# Designing a nanobody against a FimD/PapC C-terminal domain

The target is a FimD/PapC C-terminal domain-containing protein from Escherichia coli.

Target sequence: VNVGNKAIITLIQKNGEPVQFGSVVTLDSENSINSSIVADQGQVYMSGLPEEDTLIAQWGEEASQKCKTNYKLQNKTAKFSELTLQCQ

Starting nanobody, numbered sequentially along the chain: QVQLVESGGGLVQAGGSLRLSCAASGFDISGYYAWWYRQAPGKEREWVAAIDPDGDVTWYADSVKGRFTISRDNAKNTVYLQMNSLKPEDTAVYYCNVLRVLRGHRLKRYWGQGTQVTVSA

The predicted pose of the binder on its target:
């Protein structure tokens, strides 16, 4: 069973505001259902993450209601990472 | 026909409790994320709580943590919001919204029509 990596990721928009509560986060490289929900202050808990990918945060279907950010997990032996990323 | 119908709203005194229901018909809610949000007159809508498709993970706005509980009963095709220790500032129309993530990062979303909650001092 592949558990994948776990992380708490803080998503910050270009204007400096956190990505809004309730946004859905998915992985760009996977045609999968791996997803999560942004909580307060832009924080999202993700599991089953590959070591690097692109996160897509969406709060609607319009282009202005989406943003993307790349991530790369730095410590390959750690089971849990914390990152803050700018989502554009 | 596909519908989401909220119920359980009403007038309640501060400190009281209400339980809202969001019942789905015409589709199976079990594969969907569910949200409750609220909108008071003259204000922007505010997300309140969310629950994942299996009911394993829940999310809450800081303003309701410890007072509200989101839950689901997939066998009854329904999502609930238990609201305890209600305050006048909780007065709003409460809406449910459900969302399924499809292949290709597409989203399938349904909206309810809302139920009024009024909390008197």
């Amino acid at each position: 069973v592949n558990v994948g990596n776990k992380a708490i990721i803080t998503l910050i928009q270009k204007n400096g505001e956190p990505v809004q509560f309730g946004s859905v986060v998915t992985l760009d490289s996977e045609n999968s259902i791996n997803s999560s929900i942004v909580a307060d202050q832009g924080q999202v808990y993700m599991s089953g993450l590959p070591e690097e990918d692109t996160l897509i945060a969406q709060w609607g279907e319009e282009a202005s209601q989406k943003c993307k950010t790349n991530y790369k997990l730095q410590n390959k032996t750690a089971k849990f990472s914390e990152l803050t990323l700018q989502c554009q | 026909q596909v519908q989401l119908v909220e119920s359980g709203g009403g007038l309640v005194q501060a400190g009281g409790s209400l339980r809202l229901s969001c019942a789905a018909s015409g589709f199976d809610i079990s594969g969907y994320y569910a949200w409750w949000y609220r909108q008071a007159p003259g204000k922007e809508r505010e997300w309140v709580a969310a629950i994942d498709p299996d009911g394993d993970v829940t999310w809450y706005a800081d303003s309701v943590k410890g007072r509200f509980t989101i839950s689901r009963d997939n066998a009854k095709n329904t999502v609930y919001l238990q609201m305890n220790s209600l305050k006048p500032e909780d007065t709003a129309v409460y809406y449910c919204n459900v969302l399924r993530v499809l292949r290709g990062h597409r989203l399938k979303r349904y909206w309810g029509q809302g139920t009024q909650v009024t909390v008197s001092a």

All structures and binding effects here are predictions from modelled interfaces, not measurements.

## Trial 1

Problem: Suppose the binder receives V57R and R109W. What happens to binding?

Solution: Predicted binding increases greatly, and this becomes the working design. The starting binder has no reliable placement. Now W109, in CDR3, rests against target V24, G60 and E61, while R57, in CDR2, grazes target S36 and Y45. The broad indole ring plausibly suits that patch, though neither change is tested alone.

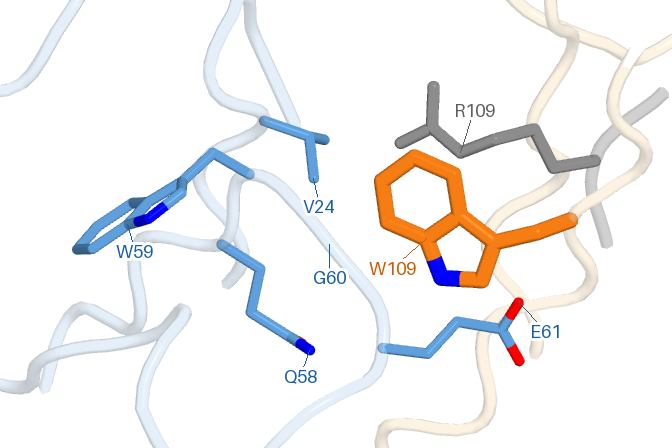
R109W beside target V24, G60 and E61, with the old side chain gray, the new one orange and target residues blue. The close-ups each come from a single predicted structure, whose polar contacts are dashed; the text counts only contacts that most of the models share.

## Trial 2

Problem: Give a verdict on D56E, R57L and W109Y: tighter, looser or the same?

Solution: Much looser, by prediction, so the working design stands. Y109 only brushes target V24, suggesting that the smaller ring covers too little. L57 skims target Y45, and position 56 stays unengaged. Binder W35 also loses its hydrogen bond to target G22.

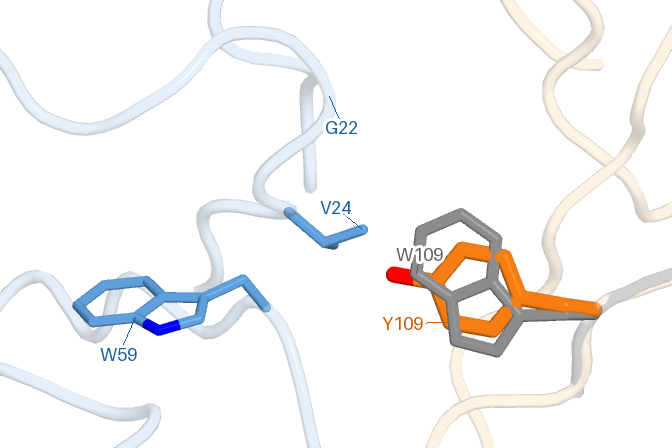
W109Y near target G22, V24 and W59, with the old binder overlaid on the new pose.

## Trial 3

Problem: Do Y33H, R57W and W109N help or hurt?

Solution: They hurt predicted binding badly and are dropped. In CDR1, Y33 hydrogen-bonds to target S35 and lies against S35 and I37. Histidine may fall short there, and asparagine lacks the surface of binder W109, but the variant cannot be placed reliably.

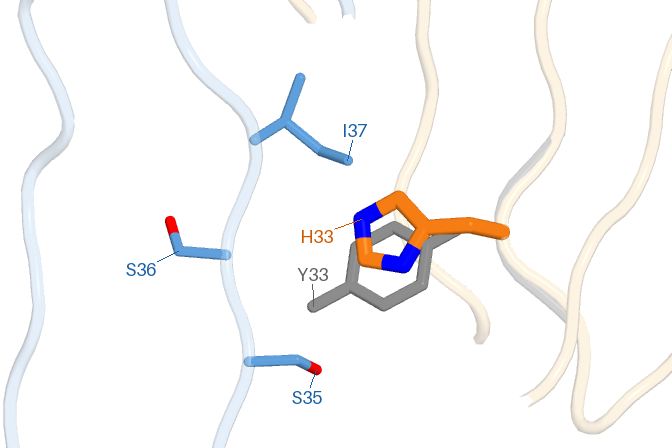
Y33H overlaid on the earlier pose, beside target S35, S36 and I37.

## Trial 4

Problem: Do Y33F, W59I and R103Y make the binder stickier?

Solution: No, it is predicted to be far less sticky, with no dependable pose. Phenylalanine removes the hydroxyl near target S35, and isoleucine replaces a CDR2 ring covering target F21 and I37. Binder R103's hydrogen bond to the target N31 backbone is also at risk.

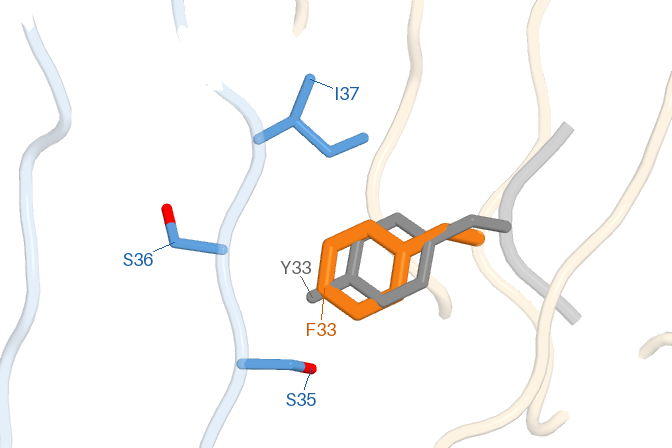
Y33F with target S35, S36 and I37.

## Trial 5

Problem: How does binding shift, if at all, with R57Y and L99V?

Solution: It shifts downward in the model. Position 57 loses its light touch on target S36 and Y45. In CDR3, V99 scarcely reaches target V24, which leucine presses against. Binder W109 also leaves V24 as binder L107 moves onto it, so the cause is unclear.

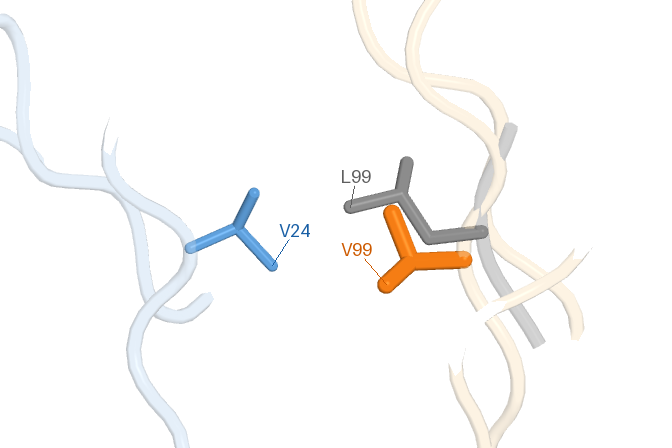
L99V beside target V24.

## Trial 6

Problem: What happens to binding with Y33K, R57N and L107T?

Solution: Predicted binding decreases sharply, and no trustworthy pose emerges. Flexible, charged lysine probably substitutes poorly for a ring against target S35 and I37. Threonine also shortens the CDR3 side chain resting on target Q58.

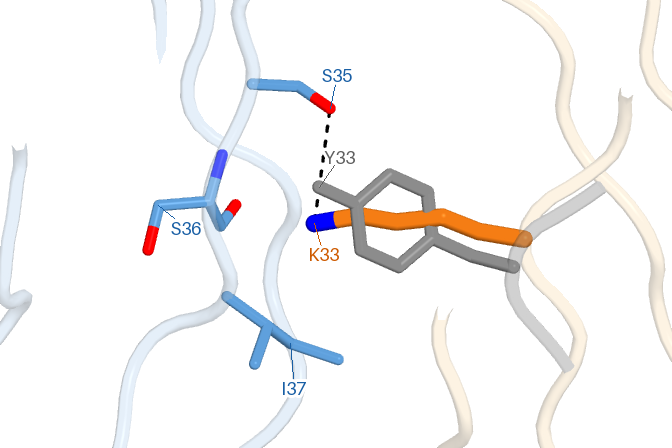
Y33K with target S35, S36 and I37.

## Trial 7

Problem: Is binding tighter, looser or the same with Y33N and L107I?

Solution: Far looser, the model predicts, with placement uncertain. Asparagine can hydrogen-bond but may lack tyrosine's reach toward target S35 and I37. Isoleucine branches closer to the backbone than leucine, possibly altering the fit at target Q58.

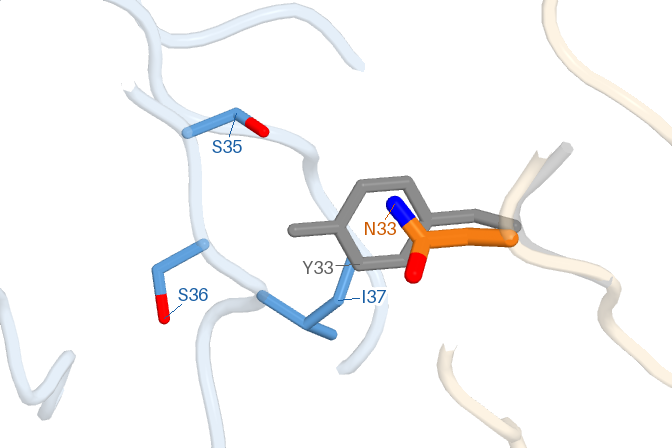
Y33N overlaid on the earlier pose, near target S35, S36 and I37.

## Trial 8

Problem: Do W59V and G104V help or hurt?

Solution: They hurt greatly in the prediction, leaving no credible pose. Valine probably cannot span target F21 and I37 as tryptophan does. Binder G104 makes a backbone-to-backbone hydrogen bond with target E30, in a loop shape that may need glycine's flexibility.

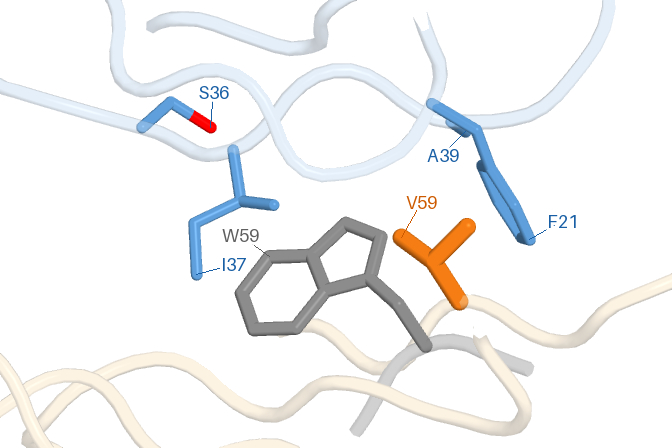
W59V with target F21, I37 and A39.

## Trial 9

Problem: Do Y32H, W35Y and D54S make the binder stickier?

Solution: Yes, stickier by prediction, and all three join the working design. In CDR1, Y35 keeps tryptophan's hydrogen bond to the target G22 backbone and its contact with I37, but gives up V24, which binder L107 now covers. Positions 32 and 54 make no lasting contact before or after, and the gain has no clear source.

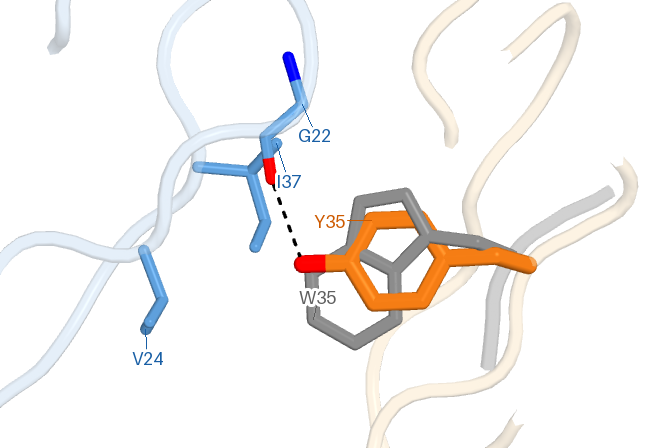
W35Y among target G22, V24 and I37.

## Trial 10

Problem: How, if at all, do L99M, V101T and L102V shift binding?

Solution: Predicted binding shifts far downward, and the pose becomes unreliable. Binder V101 sits against target I33 and S35, where threonine's hydroxyl may be unwelcome. The other changes could disturb packing on target V24 and a glancing contact with target S32 and I33.

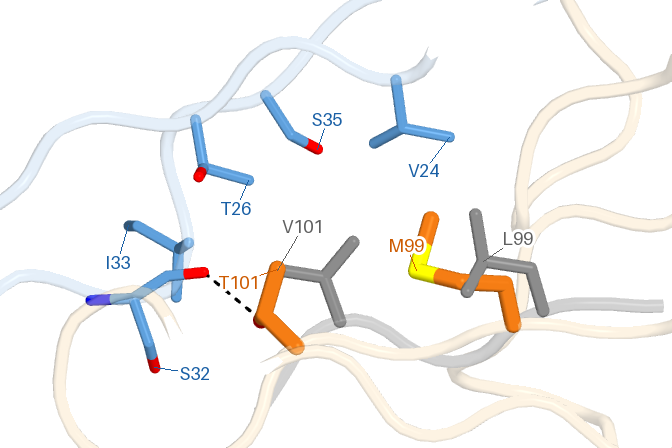
V101T and L99M near target V24, I33 and S35.

## Trial 11

Problem: Suppose W59Y and V101Y go in. What happens to binding?

Solution: Modelled binding decreases steeply, without a settled placement. Tyrosine at 59 offers less surface to target F21, I37 and A39, while at 101 it may crowd target I33 and S35.

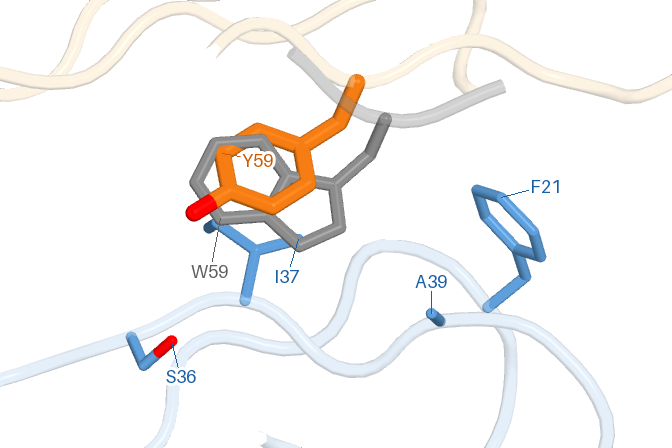
W59Y with target F21, I37 and A39.

## Trial 12

Problem: Give a verdict on Y35F, L99V and V101R: tighter, looser or the same?

Solution: Looser, as computed. Lacking a hydroxyl, F35 loses the hydrogen bond to target G22. R101 trades packing on target I33 and S35 for a hydrogen bond to the S32 backbone, while V99 still meets target V24. A new salt bridge from binder K108 to target E61 apparently does not compensate.

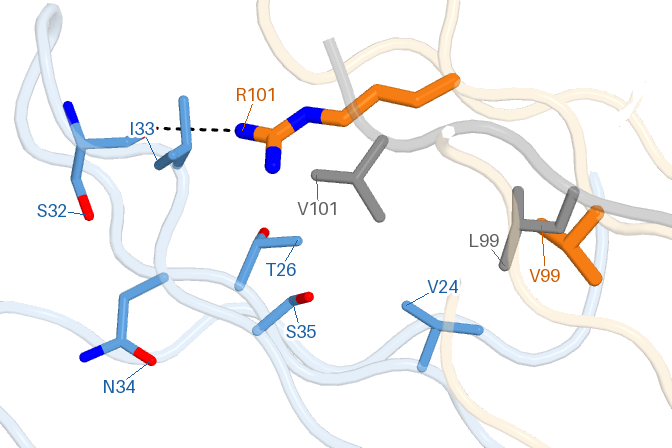
V101R and L99V near target V24, S32, I33 and S35.

## Trial 13

Problem: Do Y33K, G104I and L107M help or hurt?

Solution: They hurt predicted binding severely, and placement is doubtful. Lysine removes the ring at target S35 and I37, isoleucine may strain the loop beside target E30, and methionine replaces a leucine lying across target V24 and Q58.

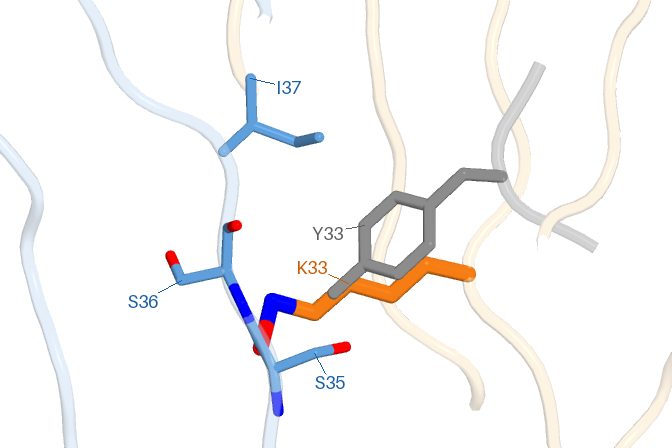
Y33K beside target S35, S36 and I37.

## Trial 14

Problem: Is the binder stickier with Y33T, Y35M and L102M?

Solution: No, far less sticky in the model, which finds no convincing pose. The replaced tyrosines flank target I37 and hydrogen-bond to target S35 and G22. Losing them probably matters more than altering L102, which only skims the target.

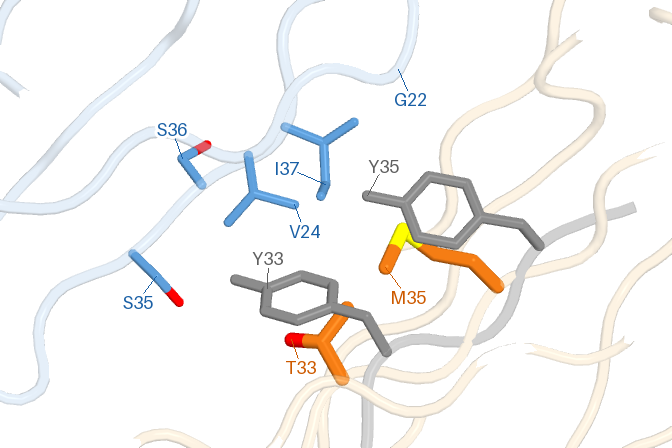
Y33T and Y35M with target G22, S35 and I37.

## Trial 15

Problem: Which way, if any, does binding shift with Y33D, Y35F and R57E?

Solution: Far downward, by prediction, with no reliable placement. The outgoing side chains hydrogen-bond to target S35, G22 and S36, respectively. Added negative charge may also suit this acidic target poorly.

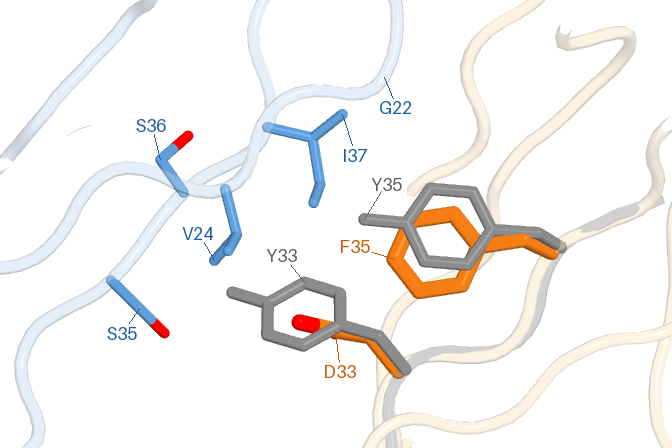
Y35F and Y33D overlaid on the earlier pose, near target G22, S35 and I37.

## Trial 16

Problem: What happens to binding after Y35K and L99F?

Solution: Predicted binding decreases greatly. K35 keeps the hydrogen bond to target G22 but loses the ring's packing on G22 and I37, while F99 reaches target I37 as well as V24. The hydrogen bond alone seems insufficient, though buried charge or phenylalanine's bulk could contribute.

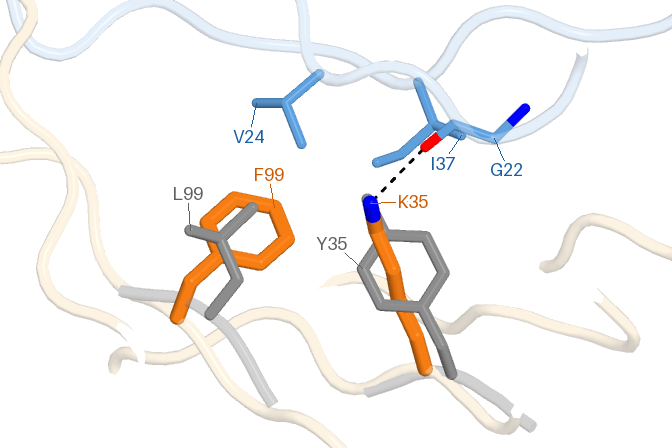
Y35K and L99F among target G22, V24 and I37.

## Trial 17

Problem: Do Y35W, D56E and L99A leave binding tighter, looser or the same?

Solution: Tighter, the model predicts, and the working design takes all three. W35 retains the hydrogen bond to target G22 and covers target V24, which A99 no longer touches. E56 makes no lasting contact, and binder W109 gains target Q58. Alanine may make room for the larger ring.

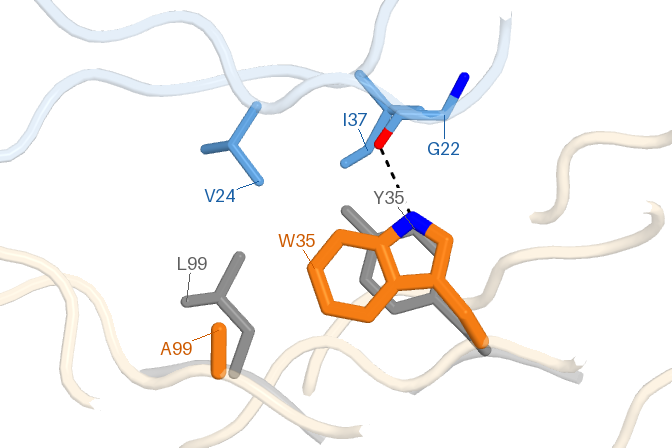
Y35W and L99A among target G22, V24 and I37.

## Trial 18

Problem: Do G31D and A34G help or hurt?

Solution: They help predicted binding, and both are kept. Neither CDR1 position holds a steady contact with the target before or after, so contacts do not explain the gain.

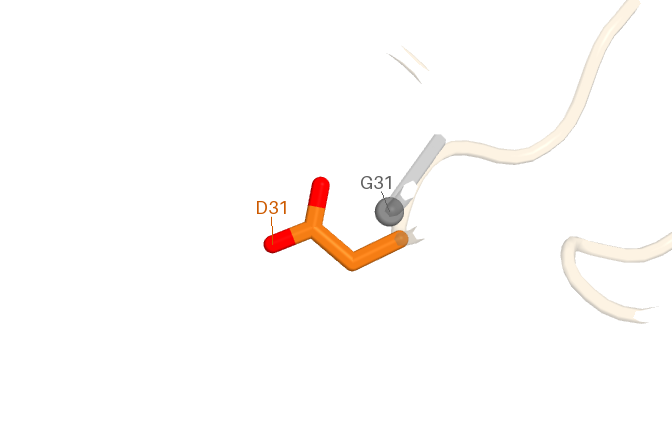
G31D, with no target residue close enough to draw.

## Trial 19

Problem: Do L102I, G104D and L107G make the binder stickier?

Solution: No, it is predicted to be much less sticky, with an uncertain pose. Glycine at 107 deletes the side chain covering target V24 and Q58. Aspartate at 104 may be repelled by target D28 and E30, while L102I alters only a faint contact with target S32 and I33.

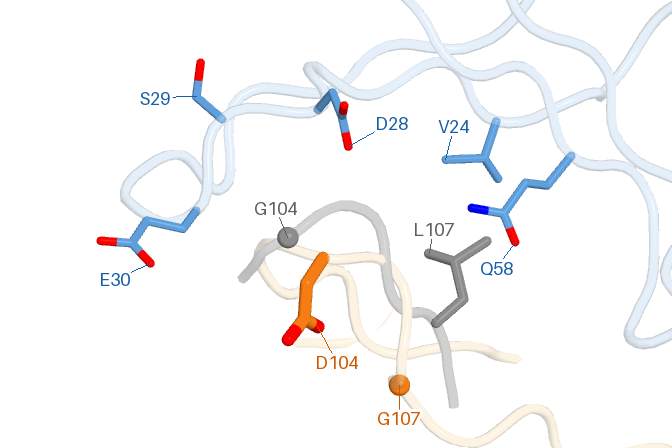
G104D and L107G overlaid on the earlier pose, near target V24, D28, E30 and Q58.

## What the target wants

The best design comes from trial 18 and is predicted to bind far better than the start. It carries G31D, Y32H, A34G, D54S, D56E, V57R, L99A and R109W, with W35 restored.

Final sequence: QVQLVESGGGLVQAGGSLRLSCAASGFDISDHYGWWYRQAPGKEREWVAAIDPSGERTWYADSVKGRFTISRDNAKNTVYLQMNSLKPEDTAVYYCNVARVLRGHRLKWYWGQGTQVTVSA

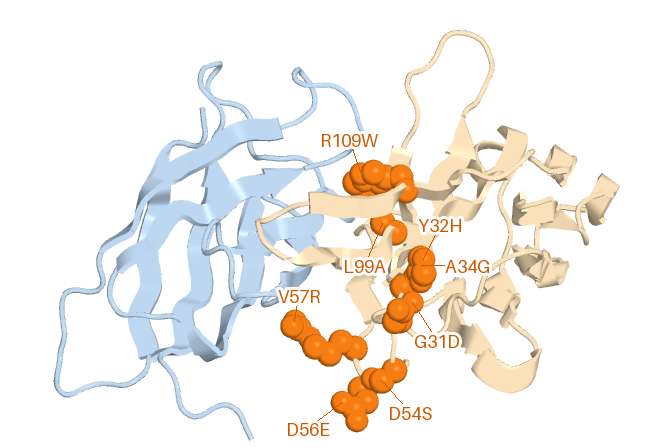
The final complex, with the target pale blue, the binder pale orange and side chains that differ from the start as orange spheres.

The predictions favor aromatic residues that both pack and hydrogen-bond: binder Y33 at target S35 and I37, tryptophan or tyrosine at binder position 35 beside target G22, and binder W59 across target F21, I37 and A39. In CDR3, they favor compact, nonpolar V101 against target I33, L107 over target V24 and Q58, and broad W109 along target Q58 to E61. Binder R57 and H105 add hydrogen bonds, and framework W47 and W111 extend the interface.

The predictions disfavor replacing the rings at binder positions 33, 59 and 109, removing either the ring or the hydrogen-bond donor at 35, and giving G104 a side chain. Position 99 can be small alongside W35. Because every trial combines changes, each of these preferences remains an inference.